# Minibinder variants against a cyclophilin-like domain

The target is a cyclophilin-like domain-containing protein from Actinomycetes.

Target sequence: MKISITIGGERFSATIQDSAAGRDLVAQLPLTIDMTDHGSVEKTGPLPSPLSLAGQPDGADPEVGDVGYYAPGNDFVLYYGDQSYFPGIVIIGRLDGDAAGRIAGLEGAVTATVDVYAP

Starting binder: SKENEGLTKEQLIKKFKKAIRMYTNDIQGIQKSMKTPMFKDPKERKLAKASLKIFSKKLAEAKKDLKEAQ

Predicted structure:
């Protein structure tokens, strides 16, 4: 499943896993998400409804470019920096191409429009 | 620690104040989520409690670090 993420005129795409969590995300689109930086490694912002944790481990060690869901906070997450394993992180997809590096360069709080990808 | 090397006293204070705000927001966000109906799921509760414990410890450490840097 492919999604688009638009921030301030910059357009990104991501590939979402065909998991219960991934399907729950796509079912909520389109979304507008107010996102902030956390620990200089991620952009994060709240979802309106939770994603299923079915078939997911208790946590993950996200990689740069991962698209995540932080279950305790019900947050949509774009990882652009290194971090370690943390409980409650669910990996739901990957940013396409050089998106992580470009997102790292977006300073401060942003508003992301997330929708099903349309060429 | 190594990430603190080369930082001025003023830079350290700003870093620790930012960390305190961040961990405080993390805790408040989890506490808000725990008030929703979905939080009756045992797995969701377990993950939230584990996260609260970790962030509470990190918040206490950041407050200690700020006090020592001042």
């Amino acid at each position: 499943m492919k999604i688009s993420i638009t921030i301030g005129g910059e357009r990104f795409s991501a590939t979402i896993q065909d998991s219960a969590a991934g399907r729950d995300l796509v079912a909520q689109l389109p979304l507008t998400i107010d996102m902030t930086d956390h620990g200089s490694v991620e952009k994060t912002g709240p979802l309106p409804s939770p994603l299923s944790l079915a078939g997911q481990p208790d946590g993950a060690d996200p990689e740069v470019g991962d698209v995540g869901y932080y279950a305790p906070g019900n947050d949509f997450v774009l990882y652009y920096g290194d971090q370690s394993y943390f409980p409650g992180i669910v990996i739901i997809g990957r940013l396409d191409g050089d998106a992580a590096g470009r997102i790292a360069g977006l300073e401060g709080a942003v508003t992301a429009t997330v929708d099903v990808y349309a060429p | 620690s190594k990430e603190n090397e080369g930082l001025t006293k003023e830079q350290l204070i700003k870093k620790f104040k930012k960390a305190i705000r961040m961990y405080t927001n993390d805790i408040q966000g989890i506490q808000k989520s725990m008030k929703t109906p979905m939080f009756k799921d045992p797995k969701e509760r377990k993950l939230a409690k584990a996260s609260l414990k970790i962030f509470s410890k990190k918040l206490a450490e950041a407050k200690k670090d700020l006090k020592e840097a001042q």

Every structure and every effect on binding described here comes from computation, not from experiment.

## L47->E

The first design makes the edit L47->E in the binder's second helix and scores far below the starting binder, which remains the incumbent. L47 lies against target D58 and G88, whereas the glutamate variant cannot be placed on the target with confidence. A likely reason is that the edit removes a nonpolar packing surface while bringing a negative charge close to that of D58.

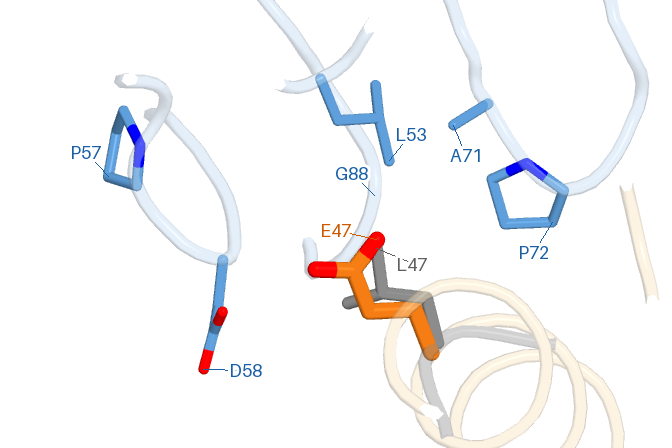
L47->E laid onto the earlier pose, with the old side chain gray, the new one orange and target residues, including D58, P72 and G88, blue. Here and below, any dashes link polar atoms that lie close in one sampled model; the description keeps to bonds found in a majority of the models.

## M38->N

With M38->N, in the loop between the binder's helices, the design scores about level with the incumbent, and methionine stays. Both side chains rest on target P50, so this contact seems to accept a shorter, polar residue as readily as a long, nonpolar one.

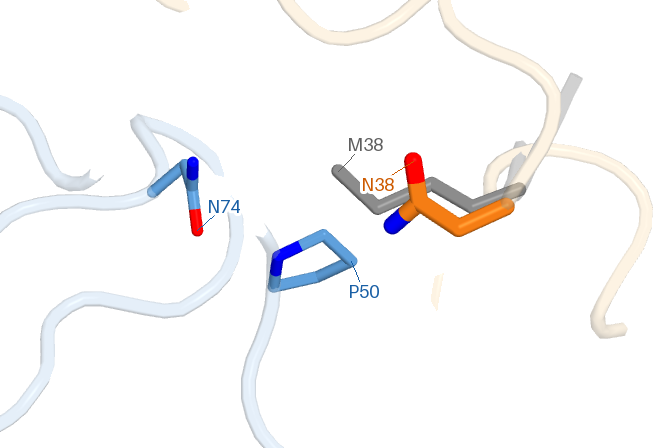
M38->N beside target P50 and N74.

## E44->D

E44->D, in the second helix, scores below the incumbent. E44 packs against target L53, and the aspartate variant has no reliable pose. Because the charge is unchanged and the side chain is one methylene shorter, lost reach toward L53 is the simplest inference.

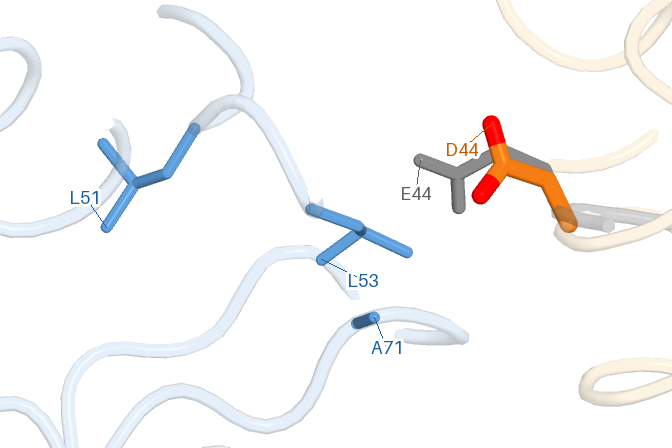
E44->D with target L51, L53 and A71.

## F55->Y

Adding a hydroxyl through F55->Y, further along the second helix, gives a design that scores below the incumbent. F55 meets the aromatic ring of target F86. Tyrosine keeps a ring, but its hydroxyl may be hard to fit or costly to bury here. The variant's placement is too uncertain to check either idea.

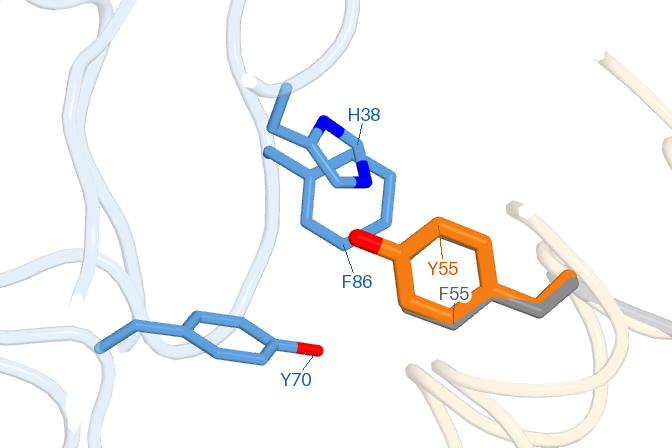
F55->Y near target H38, Y70 and F86.

## D26->H

The design carrying D26->H, in the first helix, scores far below the incumbent. D26 both packs against target H38 and hydrogen-bonds to it, and no dependable pose emerges after the edit. A compact carboxylate is a good acceptor for a histidine NH, a role that a bulkier, mostly neutral imidazole probably fills poorly at this spot.

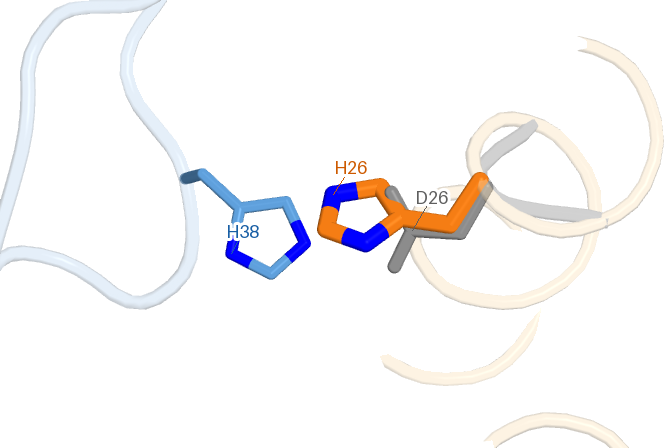
D26->H laid onto the earlier pose, next to target H38.

## S33->A

S33->A, later in the first helix, scores below the incumbent. The serine hydroxyl forms a hydrogen bond with the backbone of target P72, while the alanine design has no well-defined position on the target. A methyl group presumably offers too little to a stretch of target where polar backbone groups are accessible.

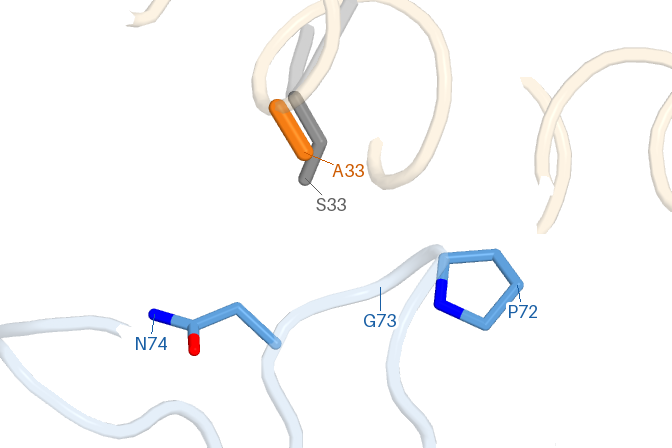
S33->A alongside target P72, G73 and N74.

## A48->K

With A48->K in the second helix, the design scores far below the incumbent. A48 only grazes target P72, yet lysine leaves the binder without a trustworthy pose. There may be no room for a long, charged side chain, which would make alanine useful for its small size even though it touches so little.

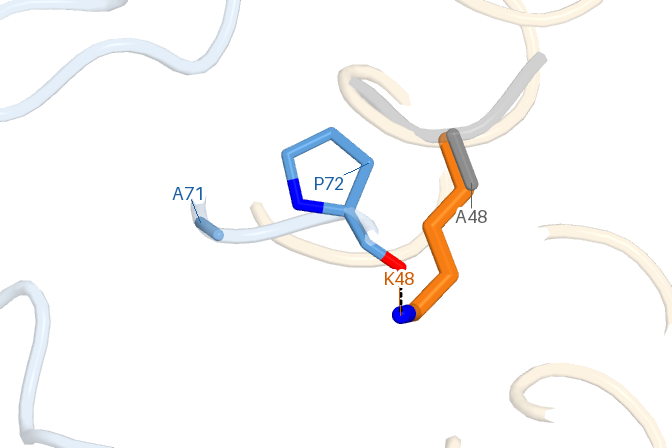
A48->K near target A71 and P72.

## I54->L

Exchanging isomers with I54->L, in the second helix, yields a design that scores below the incumbent. I54 sits against target F86 and P87, and the leucine variant's pose is unresolved. The two residues are alike in size and hydrophobicity, which points to the position of the branch as the relevant difference.

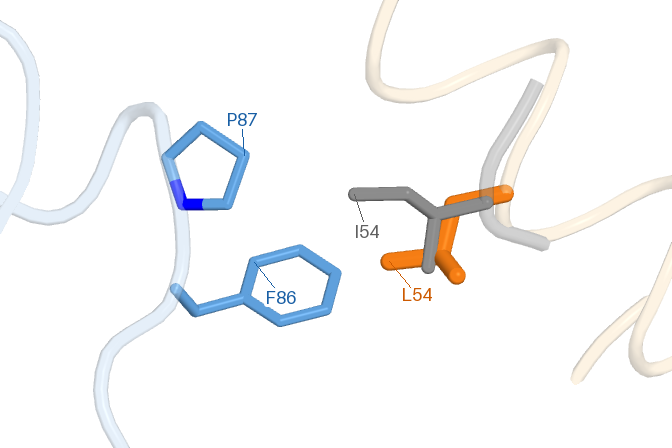
I54->L with target F86 and P87.

## S33->Q

S33->Q, in the first helix, scores above the incumbent and is carried forward. The serine's hydrogen bond to the backbone of target P72 gives way to glutamine packing against P72 and G73. That particular bond is evidently dispensable. Taken with the alanine result, this suggests a benefit from a side chain that reaches further across the target's surface while staying polar.

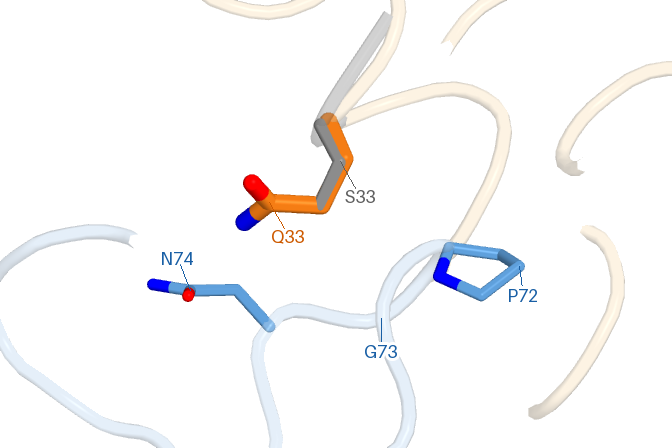
S33->Q beside target P72, G73 and N74.

## E44->Y

Adding E44->Y in the second helix produces a design that scores above the incumbent and replaces it, so Q33 and Y44 both go forward. Glutamate packs only against target L53. Tyrosine keeps that contact, extends the packing to target A71, and hydrogen-bonds to target Y69 and the backbone of L51. Next door, binder K43 gains a hydrogen bond to the backbone of target L53.

Tyrosine appears to suit the mixed chemistry of this site, with a ring to cover nonpolar side chains and a hydroxyl to reach polar partners. A need for reach also fits the result with the shorter aspartate.

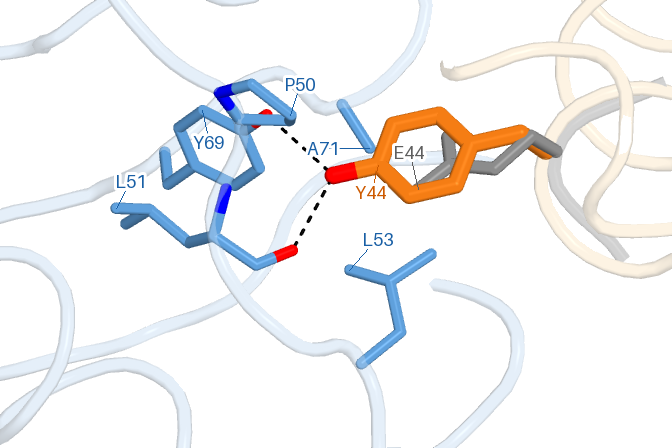
E44->Y among target P50, L51, L53, Y69 and A71.

## I54->L alongside Q33 and Y44

Made on the binder that now carries Q33 and Y44, I54->L scores below the incumbent. This time the contacts can be read, and leucine touches target F86 and P87 just as isoleucine does. The contacts therefore do not explain the drop, although the same outcome in two backgrounds supports a preference for isoleucine's shape.

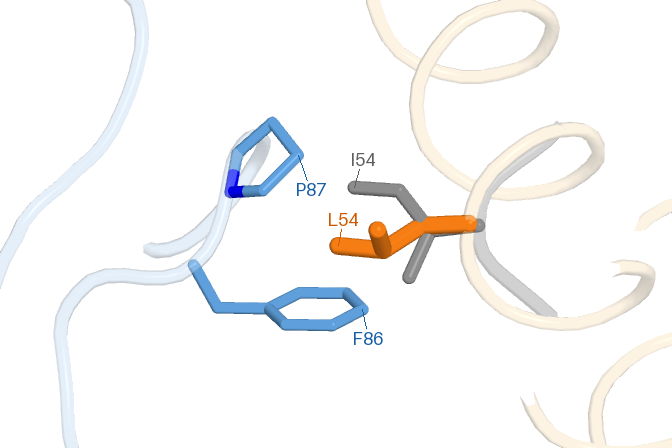
I54->L next to target F86 and P87.

## Q33->I

Q33->I, in the first helix, scores below the incumbent. In the incumbent's model, glutamine packs against target G73 alone, and isoleucine does the same, so no lost partner accounts for the result. A branched hydrocarbon may simply be a poorer neighbor for the target's backbone than a flexible side chain ending in an amide.

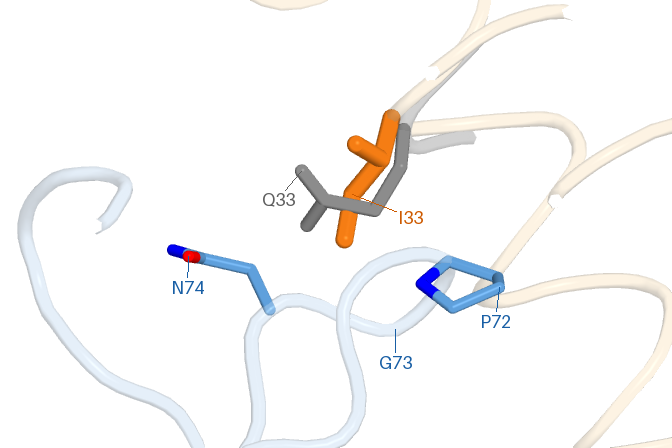
Q33->I with target P72, G73 and N74.

## S51->V

The design with S51->V, in the second helix, scores below the incumbent. Serine hydrogen-bonds to target Y70 and lies against P72, whereas valine contacts target F86 and P87. Elsewhere, binder D26 stops packing against target H38, and binder A50 loses its contact with target P87. These wider losses suggest that the added bulk disturbs how both helices sit.

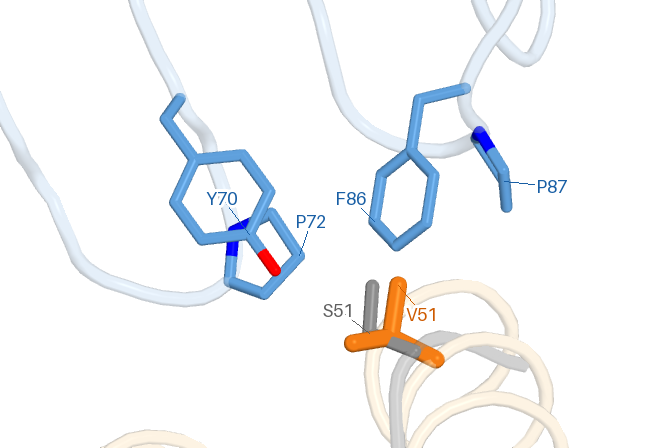
S51->V amid target Y70, P72, F86 and P87.

## S51->W

S51->W puts a much larger side chain at the same position and scores below the incumbent. Tryptophan gives up the bond to target Y70, hydrogen-bonds to the backbone of target D58, and packs against A71, P72 and G88.

The binder's pose also shifts. Its M22 and D26 lose their hold on target H38, D26 instead packs against and bonds to target Y70, and binder Q33 bonds to the backbone of target A71. Making room for the indole apparently costs more than the new contacts return.

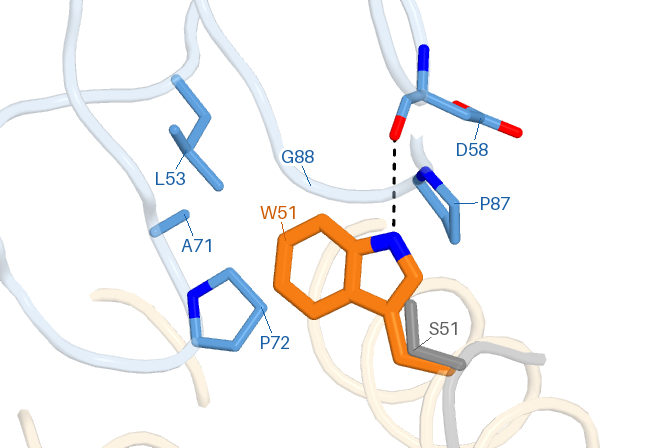
S51->W with the old binder laid onto the new pose, showing target D58, A71, P72 and G88.

## K43->F

K43->F, early in the second helix, scores below the incumbent. Lysine packs against target L53 and hydrogen-bonds to the backbone at L53 and Q56. Phenylalanine touches target L53 and D58, but its ring cannot supply those bonds. Binder S51 gains a hydrogen bond to the backbone of target P87, seemingly too little to compensate. This target loop probably favors a flexible donor over extra nonpolar surface.

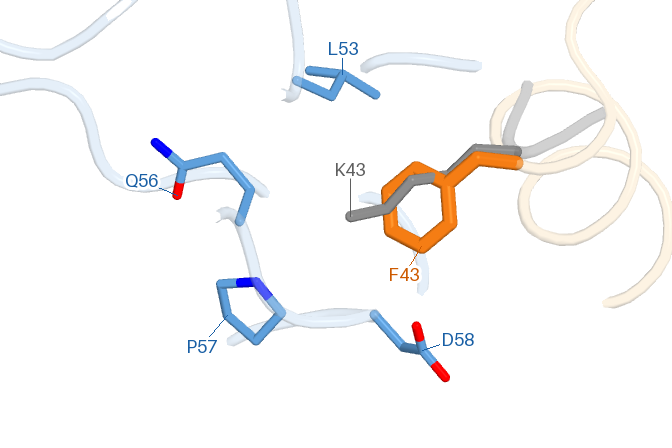
K43->F beside target L53, Q56, P57 and D58.

## Q33->G

Removing the side chain with Q33->G gives a design that scores below the incumbent. Glutamine's packing against target G73 disappears, and glycine makes no lasting contact in its place. The lost contact is a plausible cause, and glycine may also make the binder's first helix less stable.

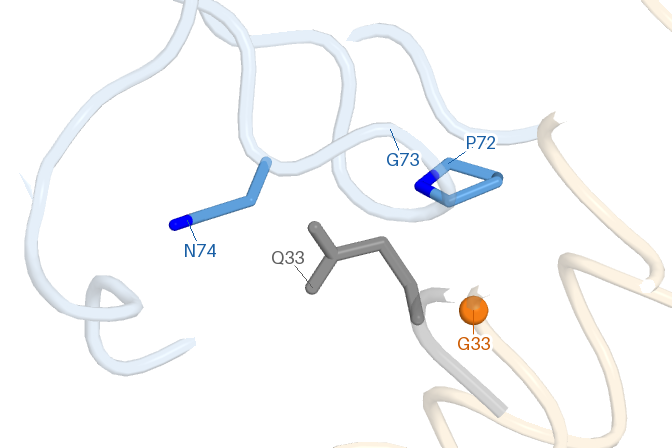
Q33->G near target P72, G73 and N74.

## I30->T

With I30->T in the first helix, the design scores far below the incumbent. I30 rests on target P72, but the smaller, more polar threonine keeps no consistent contact with the target. Binder Q33 gains a hydrogen bond to the backbone of target G73, and binder S51 gains packing against target F86. The size of the drop despite these additions suggests that nonpolar cover for the proline ring is central to the interface.

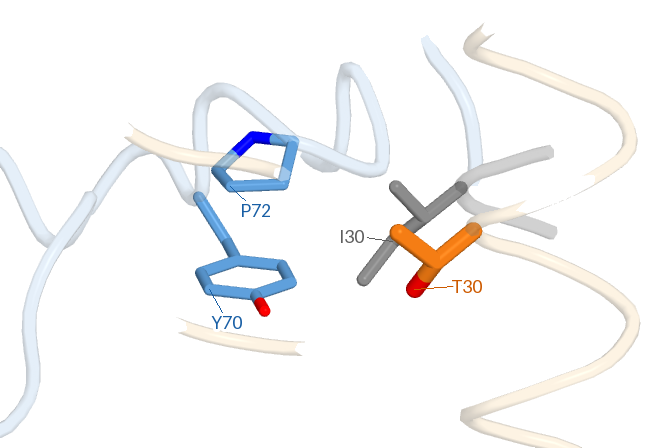
I30->T with target Y70 and P72.

## S51->G

S51->G, in the second helix, scores above the incumbent and is kept along with Q33 and Y44. Glycine gives up serine's hydrogen bond to target Y70 and its packing against P72, and only brushes Y70. The gains come at other binder positions: Q33 now packs against target N74, L47 against target P72, and F55 against target Y70.

Removing the side chain probably lets the surrounding residues settle closer, enough to outweigh the lost bond and glycine's usual cost in a helix. Limited space would also account for the valine and tryptophan results.

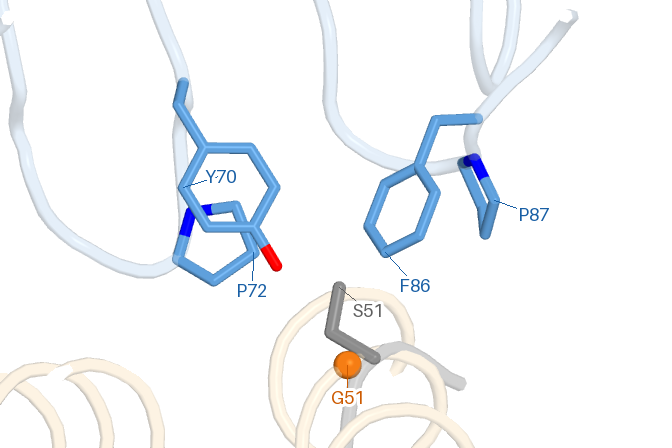
S51->G among target Y70, P72, F86 and P87.

## L47->G

L47->G, one helical turn earlier, scores far below the incumbent. Leucine here spans target D58, P72 and G88, and without it the binder has no credible modelled position. Since glycine adds no charge, repulsion alone cannot explain the sensitivity first seen with glutamate. Loss of leucine's nonpolar bulk fits both variants, and another glycine may also loosen this helix.

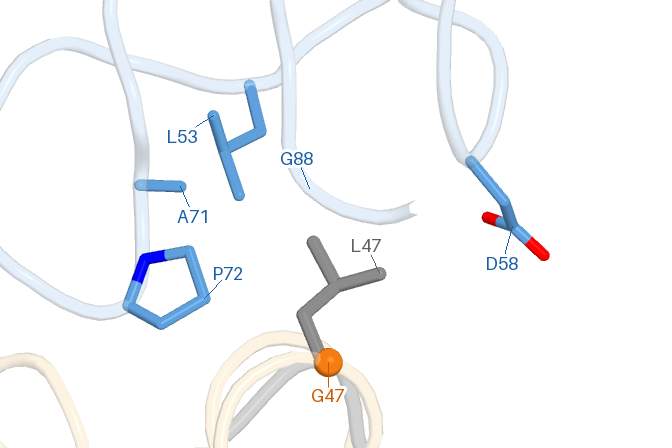
L47->G laid onto the earlier pose, with target D58, P72 and G88.

## S33->Q, E44->Y and S51->G together

The best design of the series combines S33->Q, E44->Y and S51->G. It scores far above the starting binder, and its interface is predicted with confidence.

Its sequence: SKENEGLTKEQLIKKFKKAIRMYTNDIQGIQKQMKTPMFKDPKYRKLAKAGLKIFSKKLAEAKKDLKEAQ

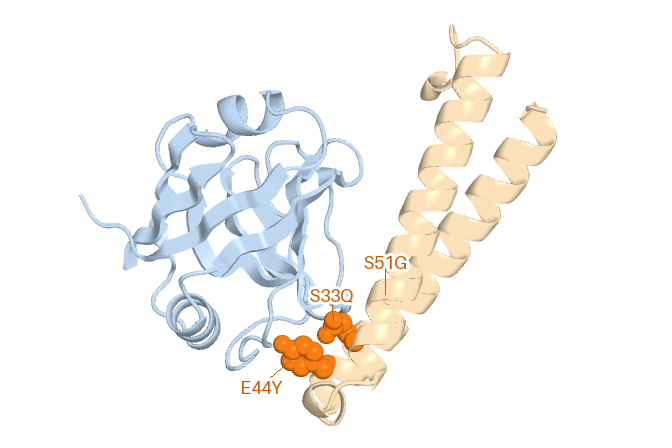
The whole complex, with the target pale blue, the binder pale orange and the changes S33->Q, E44->Y and S51->G as orange spheres.

## What this target wants from a binder

The predictions favor two helices that bring nonpolar side chains onto target P72 and the loop from F86 to G88. Binder I30 and L47 cover P72, with L47 also reaching D58 and G88, and every replacement tried at either position scores far below its incumbent. Isoleucine is favored over leucine at binder position 54, against target F86 and P87, and phenylalanine over tyrosine at 55, against target Y70 and F86.

Around that core, the predictions favor well-matched polar groups on the binder: aspartate at 26 for target H38, lysine at 43 for the target backbone at L53 and Q56, and a long, polar glutamine at 33 over target G73 and N74. Tyrosine at 44 combines packing against target L53 and A71 with hydrogen bonds to Y69 and the L51 backbone. Binder K46 forms a modelled salt bridge with target D58, though no edit tests its worth, and loop position 38 tolerates asparagine.

Small residues are favored at binder positions 48 and 51, where alanine and glycine respectively score best among those tried. For predicted binding, the changes to avoid are added bulk at those two sites, smaller or polar residues at 30 and 47, a shorter side chain at 44, and loss of the carboxylate at 26 or the amine at 43.